Side-chain replacements in an antibody Fv against a Kribbella steppae ANTAR domain-containing protein

The binder covers a mostly helical surface of an ANTAR domain-containing protein from Kribbella steppae, where leucines, tyrosines and a histidine lie among charged side chains. It is an antibody Fv that engages this surface mainly through its CDR-H3 and CDR-L1 loops. All structures and binding outcomes here are computed predictions, not measurements.

Target sequence: MTVDDHGGSDRQPDDELDHPLVDSRETAALREQATEVLARYHQIELAEAAMLLFVLAEYRDCSVDALAVEVLRKAAARRATPDEPAS

Starting design: VH: EVQLVESGGALVQPGRSLRLSCAASGFTFSNSVMHWVRQAPGKGLEWVSGISASGSTIGYADSVKGRFTISRDNAKNSLYLQVNSLRAEDTALYYCVKDKFNDDEDLYHLHILGYWGQGTLVTVSS VL: DIVMTQFPLSLPVTPGEPASISCRSSQSLSPNSRVYLLDWYLQKPGQSPQLLIYLASKRASGVPDRFSGSGSGTDFTLKISRVEAEDVGVYYCMQSLDGFTFGQGTRLEIK

The two are predicted to dock like this:
Amino acid sequence: MTVDDHGGSDRQPDDELDHPLVDSRETAALREQATEVLARYHQIELAEAAMLLFVLAEYRDCSVDALAVEVLRKAAARRATPDEPAS
Amino acid sequence: EVQLVESGGALVQPGRSLRLSCAASGFTFSNSVMHWVRQAPGKGLEWVSGISASGSTIGYADSVKGRFTISRDNAKNSLYLQVNSLRAEDTALYYCVKDKFNDDEDLYHLHILGYWGQGTLVTVSS
Amino acid sequence: DIVMTQFPLSLPVTPGEPASISCRSSQSLSPNSRVYLLDWYLQKPGQSPQLLIYLASKRASGVPDRFSGSGSGTDFTLKISRVEAEDVGVYYCMQSLDGFTFGQGTRLEIK
């Protein structure tokens, strides 16, 4: 086994450690937006939609942030494609 | 506010047919998964059938397969159950039921019987 | 098929006292160990069933916090911390993992 540390492929580990608050604010904003989408689509209160986001992440065995991104991606796709055909 | 109003129940002889209807209002019917659940007099609850928002996915309890047909008309906000070849054991109050959460099979398959109508009574007696 | 068994079938209670209803399934009610597809319904005398608890532990909108659900795997419990007269009726658990199956019901009555 030849395990080489190529130096040139090193990432900046300090960058990950230097952004905890920004990551928290960006993920909180994503969760808030996804919650609003869920509340509107499911016609439920915001508090229940927030809980639903976490429950769905547990059901899907993925992170809440990953699910929030998927919720937002689907909402964008729905706006680009009409809900019902013109006929 | 979700409202579900069933109709079409009657007293009929075995082997006859009925068409049950459910008029829905207060929500976006075309996004909702809908079900029929029945309750024989003095007995417990039995799920009968369910239908996806588009009508493309349908399920039946084994006890009614081949005899009952669920359908929907999204333009009329209406759910239907055609009940054929009725037997005495089909005697029950039939409830129209809406899932708590709207249809989203890409994300989950959660079916929680969130809203129930008052029921329509089918009595099969010889 | 998944078999759902409730006990007790009849539960006489004194108002103000706690109550506990058990529901057991013939197999685990989760596609994973974190979410359980087990719901509780209450049917009050002369009324349609109403959703009480979903996903084992989540209270439906408008359900008082004296109601709580718990459990995992195959064993689930509905608790009422202090029974009120308006809580009388038949309580049903239901699984939705594979088809839909209700328990046989627990009749809660004031003694």
């Amino acid at each position: 086994m030849t395990v080489d540390d190529h130096g040139g492929s090193d990432r900046q580990p300090d960058d990950e450690l230097d952004h905890p608050l920004v990551d928290s604010r960006e993920t909180a904003a994503l969760r808030e937006q996804a919650t609003e989408v869920l509340a509107r689509y499911h016609q439920i209160e915001l508090a229940e939609a927030a809980m639903l986001l976490f429950v769905l992440a547990e059901y899907r065995d993925c992170s809440v942030d990953a699910l929030a991104v998927e919720v937002l991606r689907k909402a964008a796709a729905r706006r680009a494609t009409p809900d019902e055909p013109a006929s | 506010e979700v409202q579900l109003v069933e109709s079409g129940g009657a007293l009929v002889q075995p082997g006859r047919s009925l068409r049950l209807s459910c008029a829905a209002s207060g929500f976006t019917f075309s996004n909702s998964v809908m079900h029929w659940v029945r309750q024989a007099p003095g007995k417990g609850l039995e799920w009968v059938s369910g239908i996806s928002a588009s009508g493309s996915t349908i399920g039946y309890a084994d006890s009614v397969k081949g005899r009952f047909t669920i359908s929907r008309d999204n333009a009329k906000n209406s759910l239907y159950l055609q009940v054929n070849s009725l037997r005495a054991e089909d005697t029950a109050l039939y409830y129209c039921v809406k899932d708590k959460f709207n249809d989203d099979e890409d994300l989950y398959h959660l079916h929680i019987l969130g809203y129930w109508g008052q029921g329509t009574l089918v009595t099969v007696s010889s | 098929d998944i078999v759902m068994t409730q006990f007790p079938l009849s539960l006489p209670v004194t108002p103000g006292e706690p109550a506990s209803i058990s529901c057991r399934s013939s197999q685990s009610l989760s596609p994973n160990s974190r979410v359980y597809l087990l719901d509780w319904y209450l049917q009050k005398p002369g009324q349609s069933p109403q959703l009480l608890i979903y996903l084992a532990s989540k209270r439906a909108s408008g359900v008082p916090d004296r109601f709580s659900g718990s459990g995992s795997g195959t064993d689930f419990t509905l608790k009422i911390s202090r029974v009120e007269a308006e809580d009388v009726g038949v309580y049903y658990c239901m699984q939705s993992l594979d088809g839909f199956t209700f328990g046989q019901g627990t009749r809660l009555e004031i003694k």

Numbering is sequential along each chain and follows no antibody convention.

1. Heavy-chain Tyr108 to Gly removes a CDR-H3 side chain that hydrogen-bonds to target His42 and rests against Leu56 and Tyr59. The replacement leaves the Fv a stronger predicted binder and is carried forward. Gly108 only grazes target Tyr59, but heavy-chain Leu107 now reaches target Leu56, and heavy-chain Asp106 forms a salt bridge with target Arg60. The small, flexible glycine probably lets its neighbours settle differently.

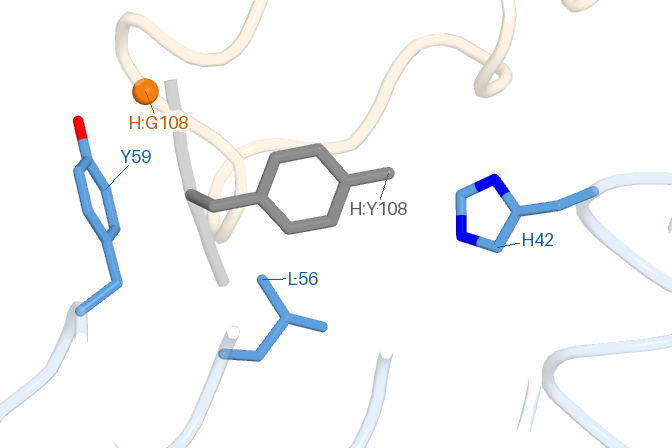
Heavy-chain Tyr108 to Gly, with the old side chain in gray, the new residue in orange and target His42, Leu56 and Tyr59 in blue. The close-ups each come from a single predicted structure, whose polar contacts are dashed; the discussion ignores those that don't recur across predictions.

2. This candidate combines heavy-chain Asp103 to Val in CDR-H3 with light-chain Tyr54 to His in the framework. The aspartate's backbone hydrogen-bonds to target Tyr41, while the tyrosine bonds to target Glu48 and touches Met51. Predicted engagement is greatly reduced relative to the best design so far. The pose shifts, and although Val103 keeps the backbone bond, His54 has no stable contact. The histidine may be too short, but neither replacement is tested alone.

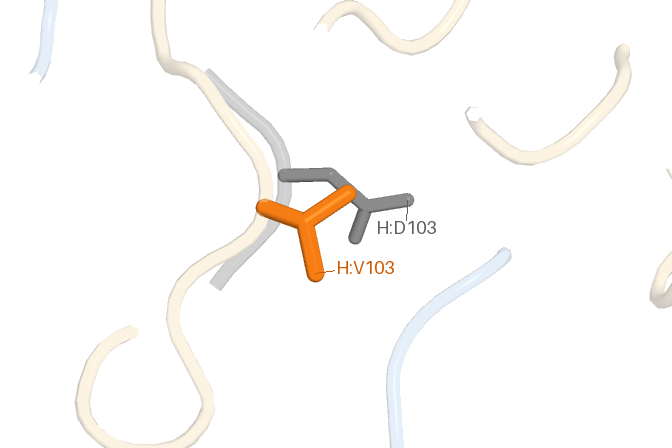
Heavy-chain Asp103 to Val, with the old binder laid onto the new pose and no target residue near enough to draw.

3. Heavy-chain Phe101 to Met in CDR-H3 accompanies light-chain Asn32 to Lys in CDR-L1. The phenylalanine sits against target His42, Ile44 and Leu52, and the asparagine hydrogen-bonds to the target backbone at Glu58 and Tyr59. What the pair does to modelled binding is weaken it. In a shifted pose, Met101 keeps the same partners, while Lys32 trades the backbone bonds for a salt bridge with target Asp61. Losing either the ring or those bonds could be responsible.

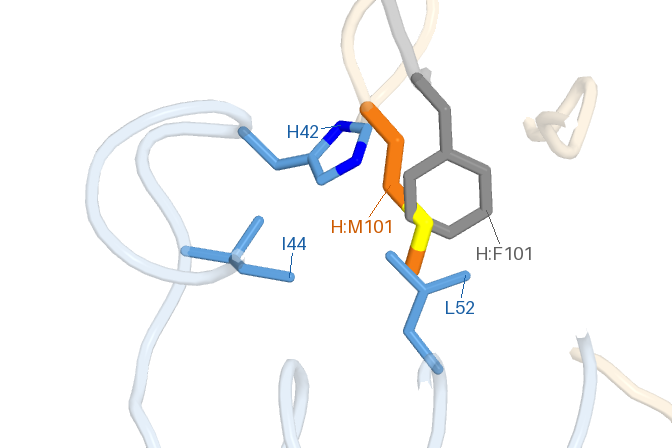
Heavy-chain Phe101 to Met, with target His42, Ile44 and Leu52.

4. Heavy-chain Asn31 to Ile in CDR-H1 comes with heavy-chain Asn102 to Trp in CDR-H3. Asn31 brushes target Tyr41, whereas Asn102 nestles against and hydrogen-bonds to target Tyr41 and His42. In silico, affinity declines sharply. No reliable pose emerges, so the new contacts are unknown. Tryptophan plausibly cannot fit the asparagine's close polar site.

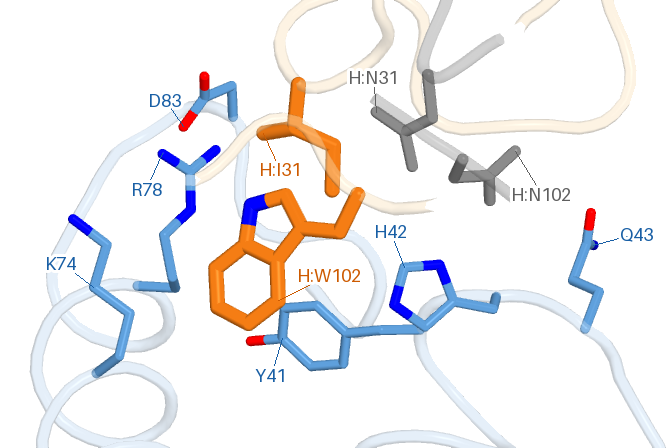
Heavy-chain Asn102 to Trp and Asn31 to Ile, with target residues including Tyr41, His42 and Gln43.

5. Heavy-chain Lys100 to Asn and Gly108 to Thr both alter CDR-H3. The lysine forms a salt bridge with target Glu48, and the glycine skims target Tyr59. The replacements leave a much weaker predicted binder, which cannot be placed on the target with confidence. The lost charge, a stiffer loop or both may be the cause.

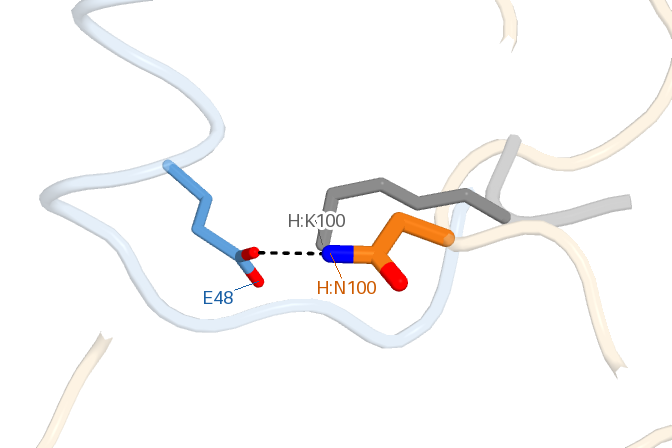
Heavy-chain Lys100 to Asn, with target Glu48.

6. Heavy-chain Leu110 to Ile changes a CDR-H3 residue in marginal contact with target Leu52 and Tyr59. The computed effect is reduced engagement. Ile110 meets target Leu56, while heavy-chain Leu107 moves from there to target Glu70 and Val71, and heavy-chain Asp106 loses its salt bridge with target Arg60. Branching nearer the backbone may rearrange this version of the loop unfavorably.

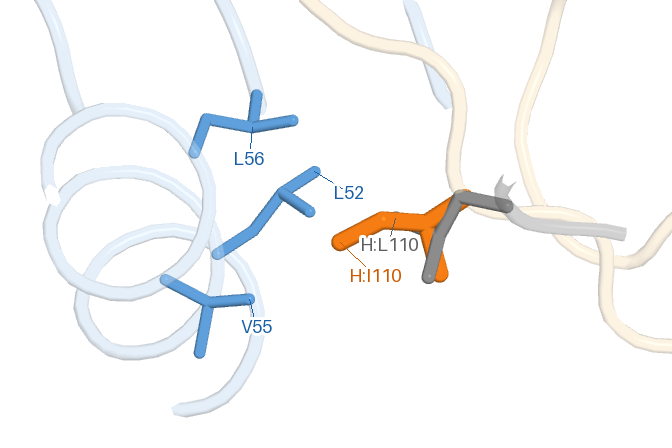
Heavy-chain Leu110 to Ile, with target Leu52, Val55 and Leu56.

7. Heavy-chain Asp104 to Phe replaces a CDR-H3 acid that lightly touches target Tyr41 and His42. This is predicted to weaken binding greatly. The ring lies against target Leu38, Tyr41 and Val71, but heavy-chain Asp106 and Leu107 lose their respective holds on target Arg60 and Leu56. The added hydrophobic contact apparently does not repay the lost charge and disturbed loop.

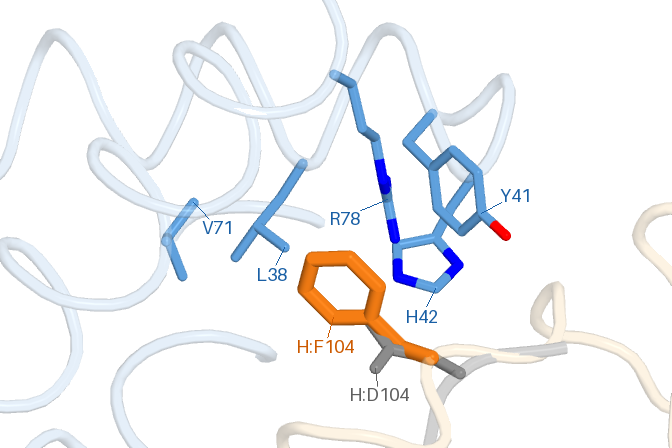
Heavy-chain Asp104 to Phe, with target Leu38, Tyr41, His42, Val71 and Arg78.

8. Heavy-chain Thr28 to His changes a CDR-H1 residue that hydrogen-bonds to target Gln43 through both backbone and side chain. Modelled affinity declines relative to the best design so far. His28 touches the glutamine but keeps only the backbone bond, and heavy-chain Asp106 loses its salt bridge with target Arg60. The small hydroxyl probably suits the glutamine's amide better.

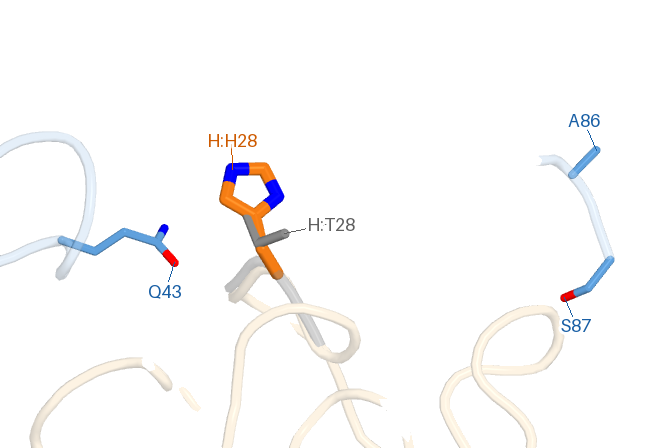
Heavy-chain Thr28 to His, with target Gln43, Ala86 and Ser87.

9. Heavy-chain Phe101 to Leu exchanges the ring that contacts target His42, Ile44 and Leu52. It leaves the Fv a far weaker predicted binder. Leu101 no longer reaches target Ile44, the pose shifts, and neighbouring contacts with target Arg60 disappear. Hydrophobicity alone seems insufficient here, and the ring's size and shape probably matter.

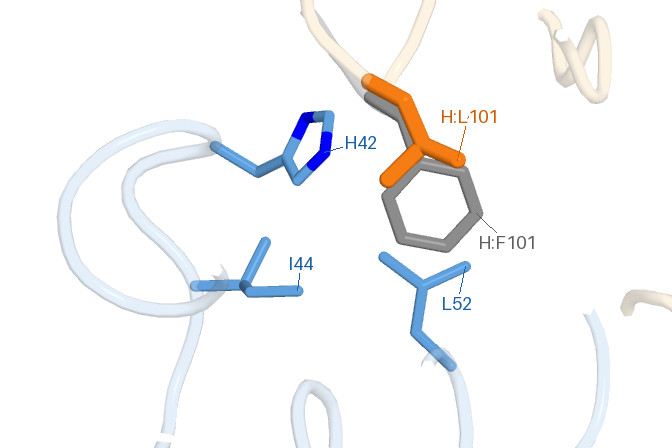
Heavy-chain Phe101 to Leu, with target His42, Ile44 and Leu52.

10. Heavy-chain His109 to Lys in CDR-H3 is paired with light-chain Arg34 to Lys in CDR-L1. The histidine's backbone hydrogen-bonds to target Tyr59, and the arginine just reaches target Glu58. Predicted engagement improves, and both replacements are carried forward. Lys109 keeps the backbone bond, Lys34 forms a salt bridge with target Asp61, and heavy-chain Asp104 gains a hydrogen bond to target His42. These polar contacts may explain the gain, though neither replacement can be credited alone.

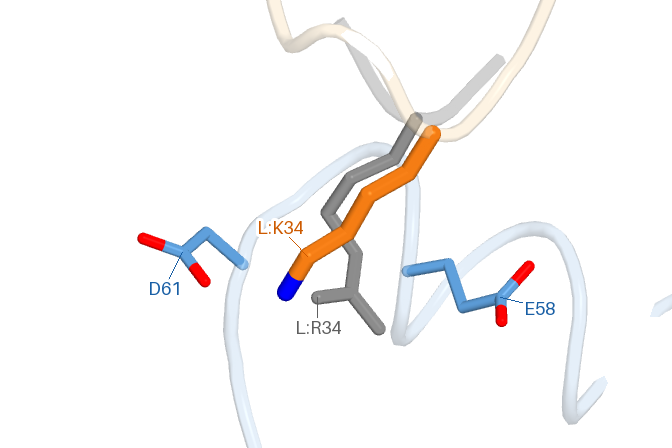
Light-chain Arg34 to Lys, with target Glu58 and Asp61.

11. Heavy-chain Glu105 to Pro replaces a CDR-H3 acid that forms a salt bridge with target Lys74. Computed binding stays about the same, and the glutamate is retained. Pro105 makes no lasting contact, while light-chain Val35 gains one with target Val55. The salt bridge may contribute little, or the new contact may offset its loss.

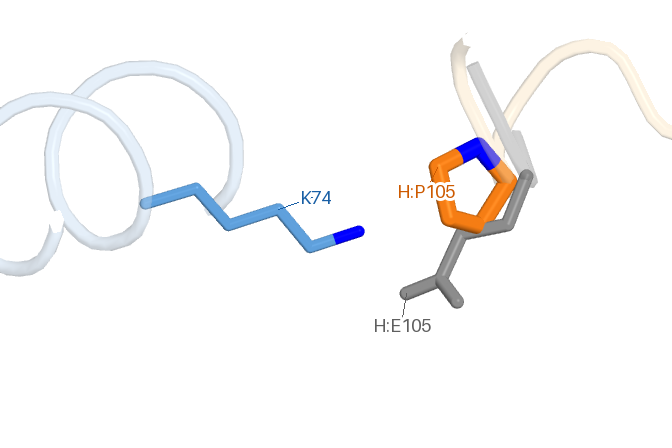
Heavy-chain Glu105 to Pro, with target Lys74.

12. Heavy-chain Lys109 to His comes with light-chain Val35 to Ile in CDR-L1. The lysine's backbone bonds to target Tyr59, and the valine rests on target Glu58 and Tyr59. In silico, this candidate's affinity falls. The pose shifts, His109 has no stable contact, Ile35 exchanges target Tyr59 for Val55, and heavy-chain Asp104 releases target His42. A looser grip around these target residues is a likely reason, and either replacement could cause it.

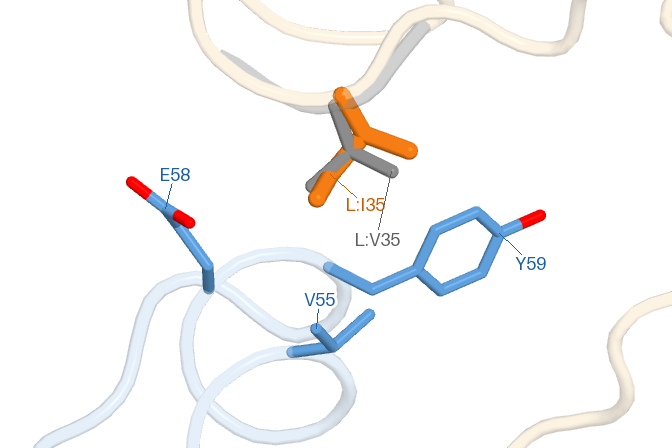
Light-chain Val35 to Ile, with target Val55, Glu58 and Tyr59.

13. Heavy-chain Asp103 to Thr and Asp104 to Asn neutralize adjacent acids. The first bonds through its backbone to target Tyr41, and the second hydrogen-bonds to target His42. Together they leave a much weaker predicted binder. Thr103 preserves the backbone bond, but Asn104 only brushes target Tyr41, His42 and Ser87. The lost hydrogen bond or the reduced negative charge may be responsible.

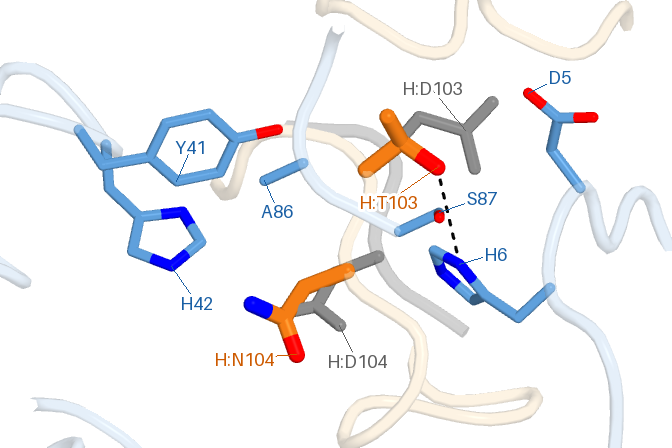
Heavy-chain Asp104 to Asn and Asp103 to Thr, with the old binder laid onto the new pose and target residues including Tyr41, His42 and Ser87.

14. Heavy-chain Ser30 to Trp in CDR-H1 accompanies heavy-chain Phe101 to His. The serine has no consistent partner, while the phenylalanine contacts target His42, Ile44 and Leu52. Modelled engagement is reduced. Trp30 reaches target Pro85, His101 misses target Ile44, and light-chain Tyr54 loses its bond to target Glu48. A smaller, polar ring probably suits this largely hydrophobic patch less well, although the tryptophan may also contribute.

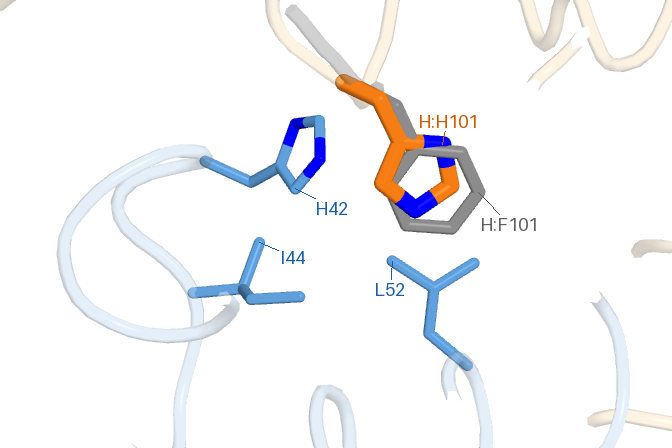
Heavy-chain Phe101 to His, with target His42, Ile44 and Leu52.

15. Heavy-chain Asn31 to Tyr and Lys100 to His change residues that, respectively, touch target Tyr41 and form a salt bridge with target Glu48. The pair is predicted to leave binding about as it is and is not adopted. Tyr31 keeps the same partner, and His100 hydrogen-bonds to the glutamate, which suggests that a hydrogen bond can stand in for this salt bridge.

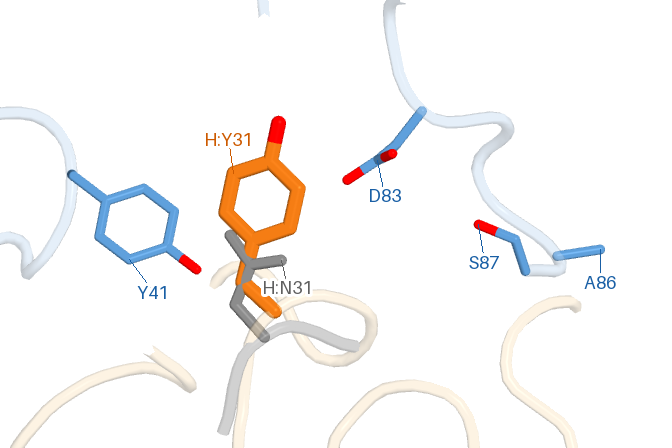
Heavy-chain Asn31 to Tyr, with target Tyr41, Asp83, Ala86 and Ser87.

16. Heavy-chain Asp99 to Ser and Leu110 to Ile both fall in CDR-H3. The aspartate makes no regular target contact, and the leucine grazes target Val55, Leu56 and Tyr59. Computed affinity improves over the best design so far, and both are kept. Ile110 now rests against target Tyr59, while Ser99 stays out of contact. Because the isoleucine alone is unfavorable in candidate 6, its effect may depend on Ser99 or on the lysines adopted since. The contacts do not settle this.

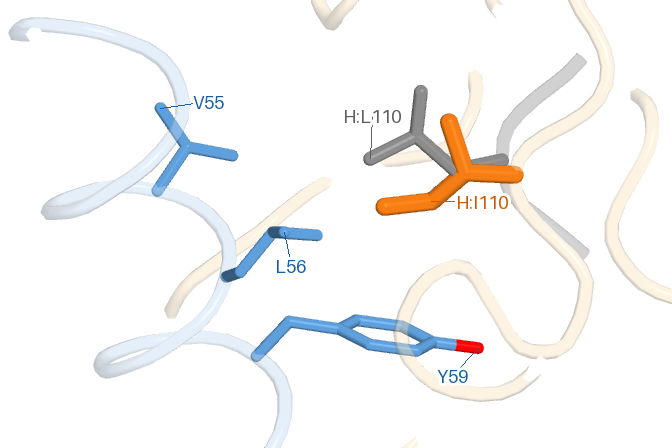
Heavy-chain Leu110 to Ile, with target Val55, Leu56 and Tyr59.

Candidate 16 is the best design overall, with a confidently modelled interface and far stronger predicted binding than the starting design. It carries heavy-chain Asp99 to Ser, Tyr108 to Gly, His109 to Lys and Leu110 to Ile, with light-chain Arg34 to Lys.

Final design: VH: EVQLVESGGALVQPGRSLRLSCAASGFTFSNSVMHWVRQAPGKGLEWVSGISASGSTIGYADSVKGRFTISRDNAKNSLYLQVNSLRAEDTALYYCVKSKFNDDEDLGKIHILGYWGQGTLVTVSS VL: DIVMTQFPLSLPVTPGEPASISCRSSQSLSPNSKVYLLDWYLQKPGQSPQLLIYLASKRASGVPDRFSGSGSGTDFTLKISRVEAEDVGVYYCMQSLDGFTFGQGTRLEIK

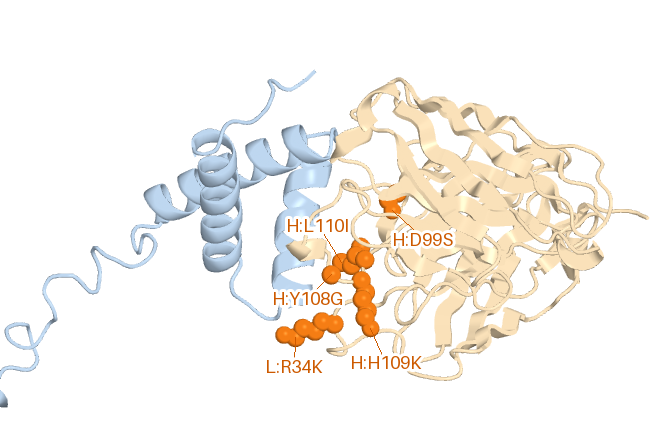
The final complex, with the target in pale blue, the binder in pale orange and side chains that differ from the start as orange spheres.

The predictions favor a binder that sets heavy-chain Phe101 against target His42, Ile44 and Leu52, supported by compact polar residues (heavy-chain Thr28, Asn102 and Asp104) that hydrogen-bond along target Tyr41 to Gln43. Target Glu48 takes hydrogen-bond donors or positive charge, supplied by heavy-chain Lys100 and light-chain Tyr54. Around target Leu56 and Tyr59, the favored arrangement has glycine at heavy-chain 108 and aliphatic side chains at heavy-chain 107 and 110 and light-chain 35. Nearby, light-chain Asn32 bonds to the target backbone and light-chain Lys34 pairs with target Asp61.

On the heavy chain, the predictions argue against leucine at 101, phenylalanine at 104 and histidine at 28. Paired replacements also suggest avoiding bulk at heavy-chain 102, neutralization of heavy-chain 103 and 104, and loss of light-chain Tyr54. Extra hydrophobic contact tends not to be favored when it unsettles the rest of CDR-H3.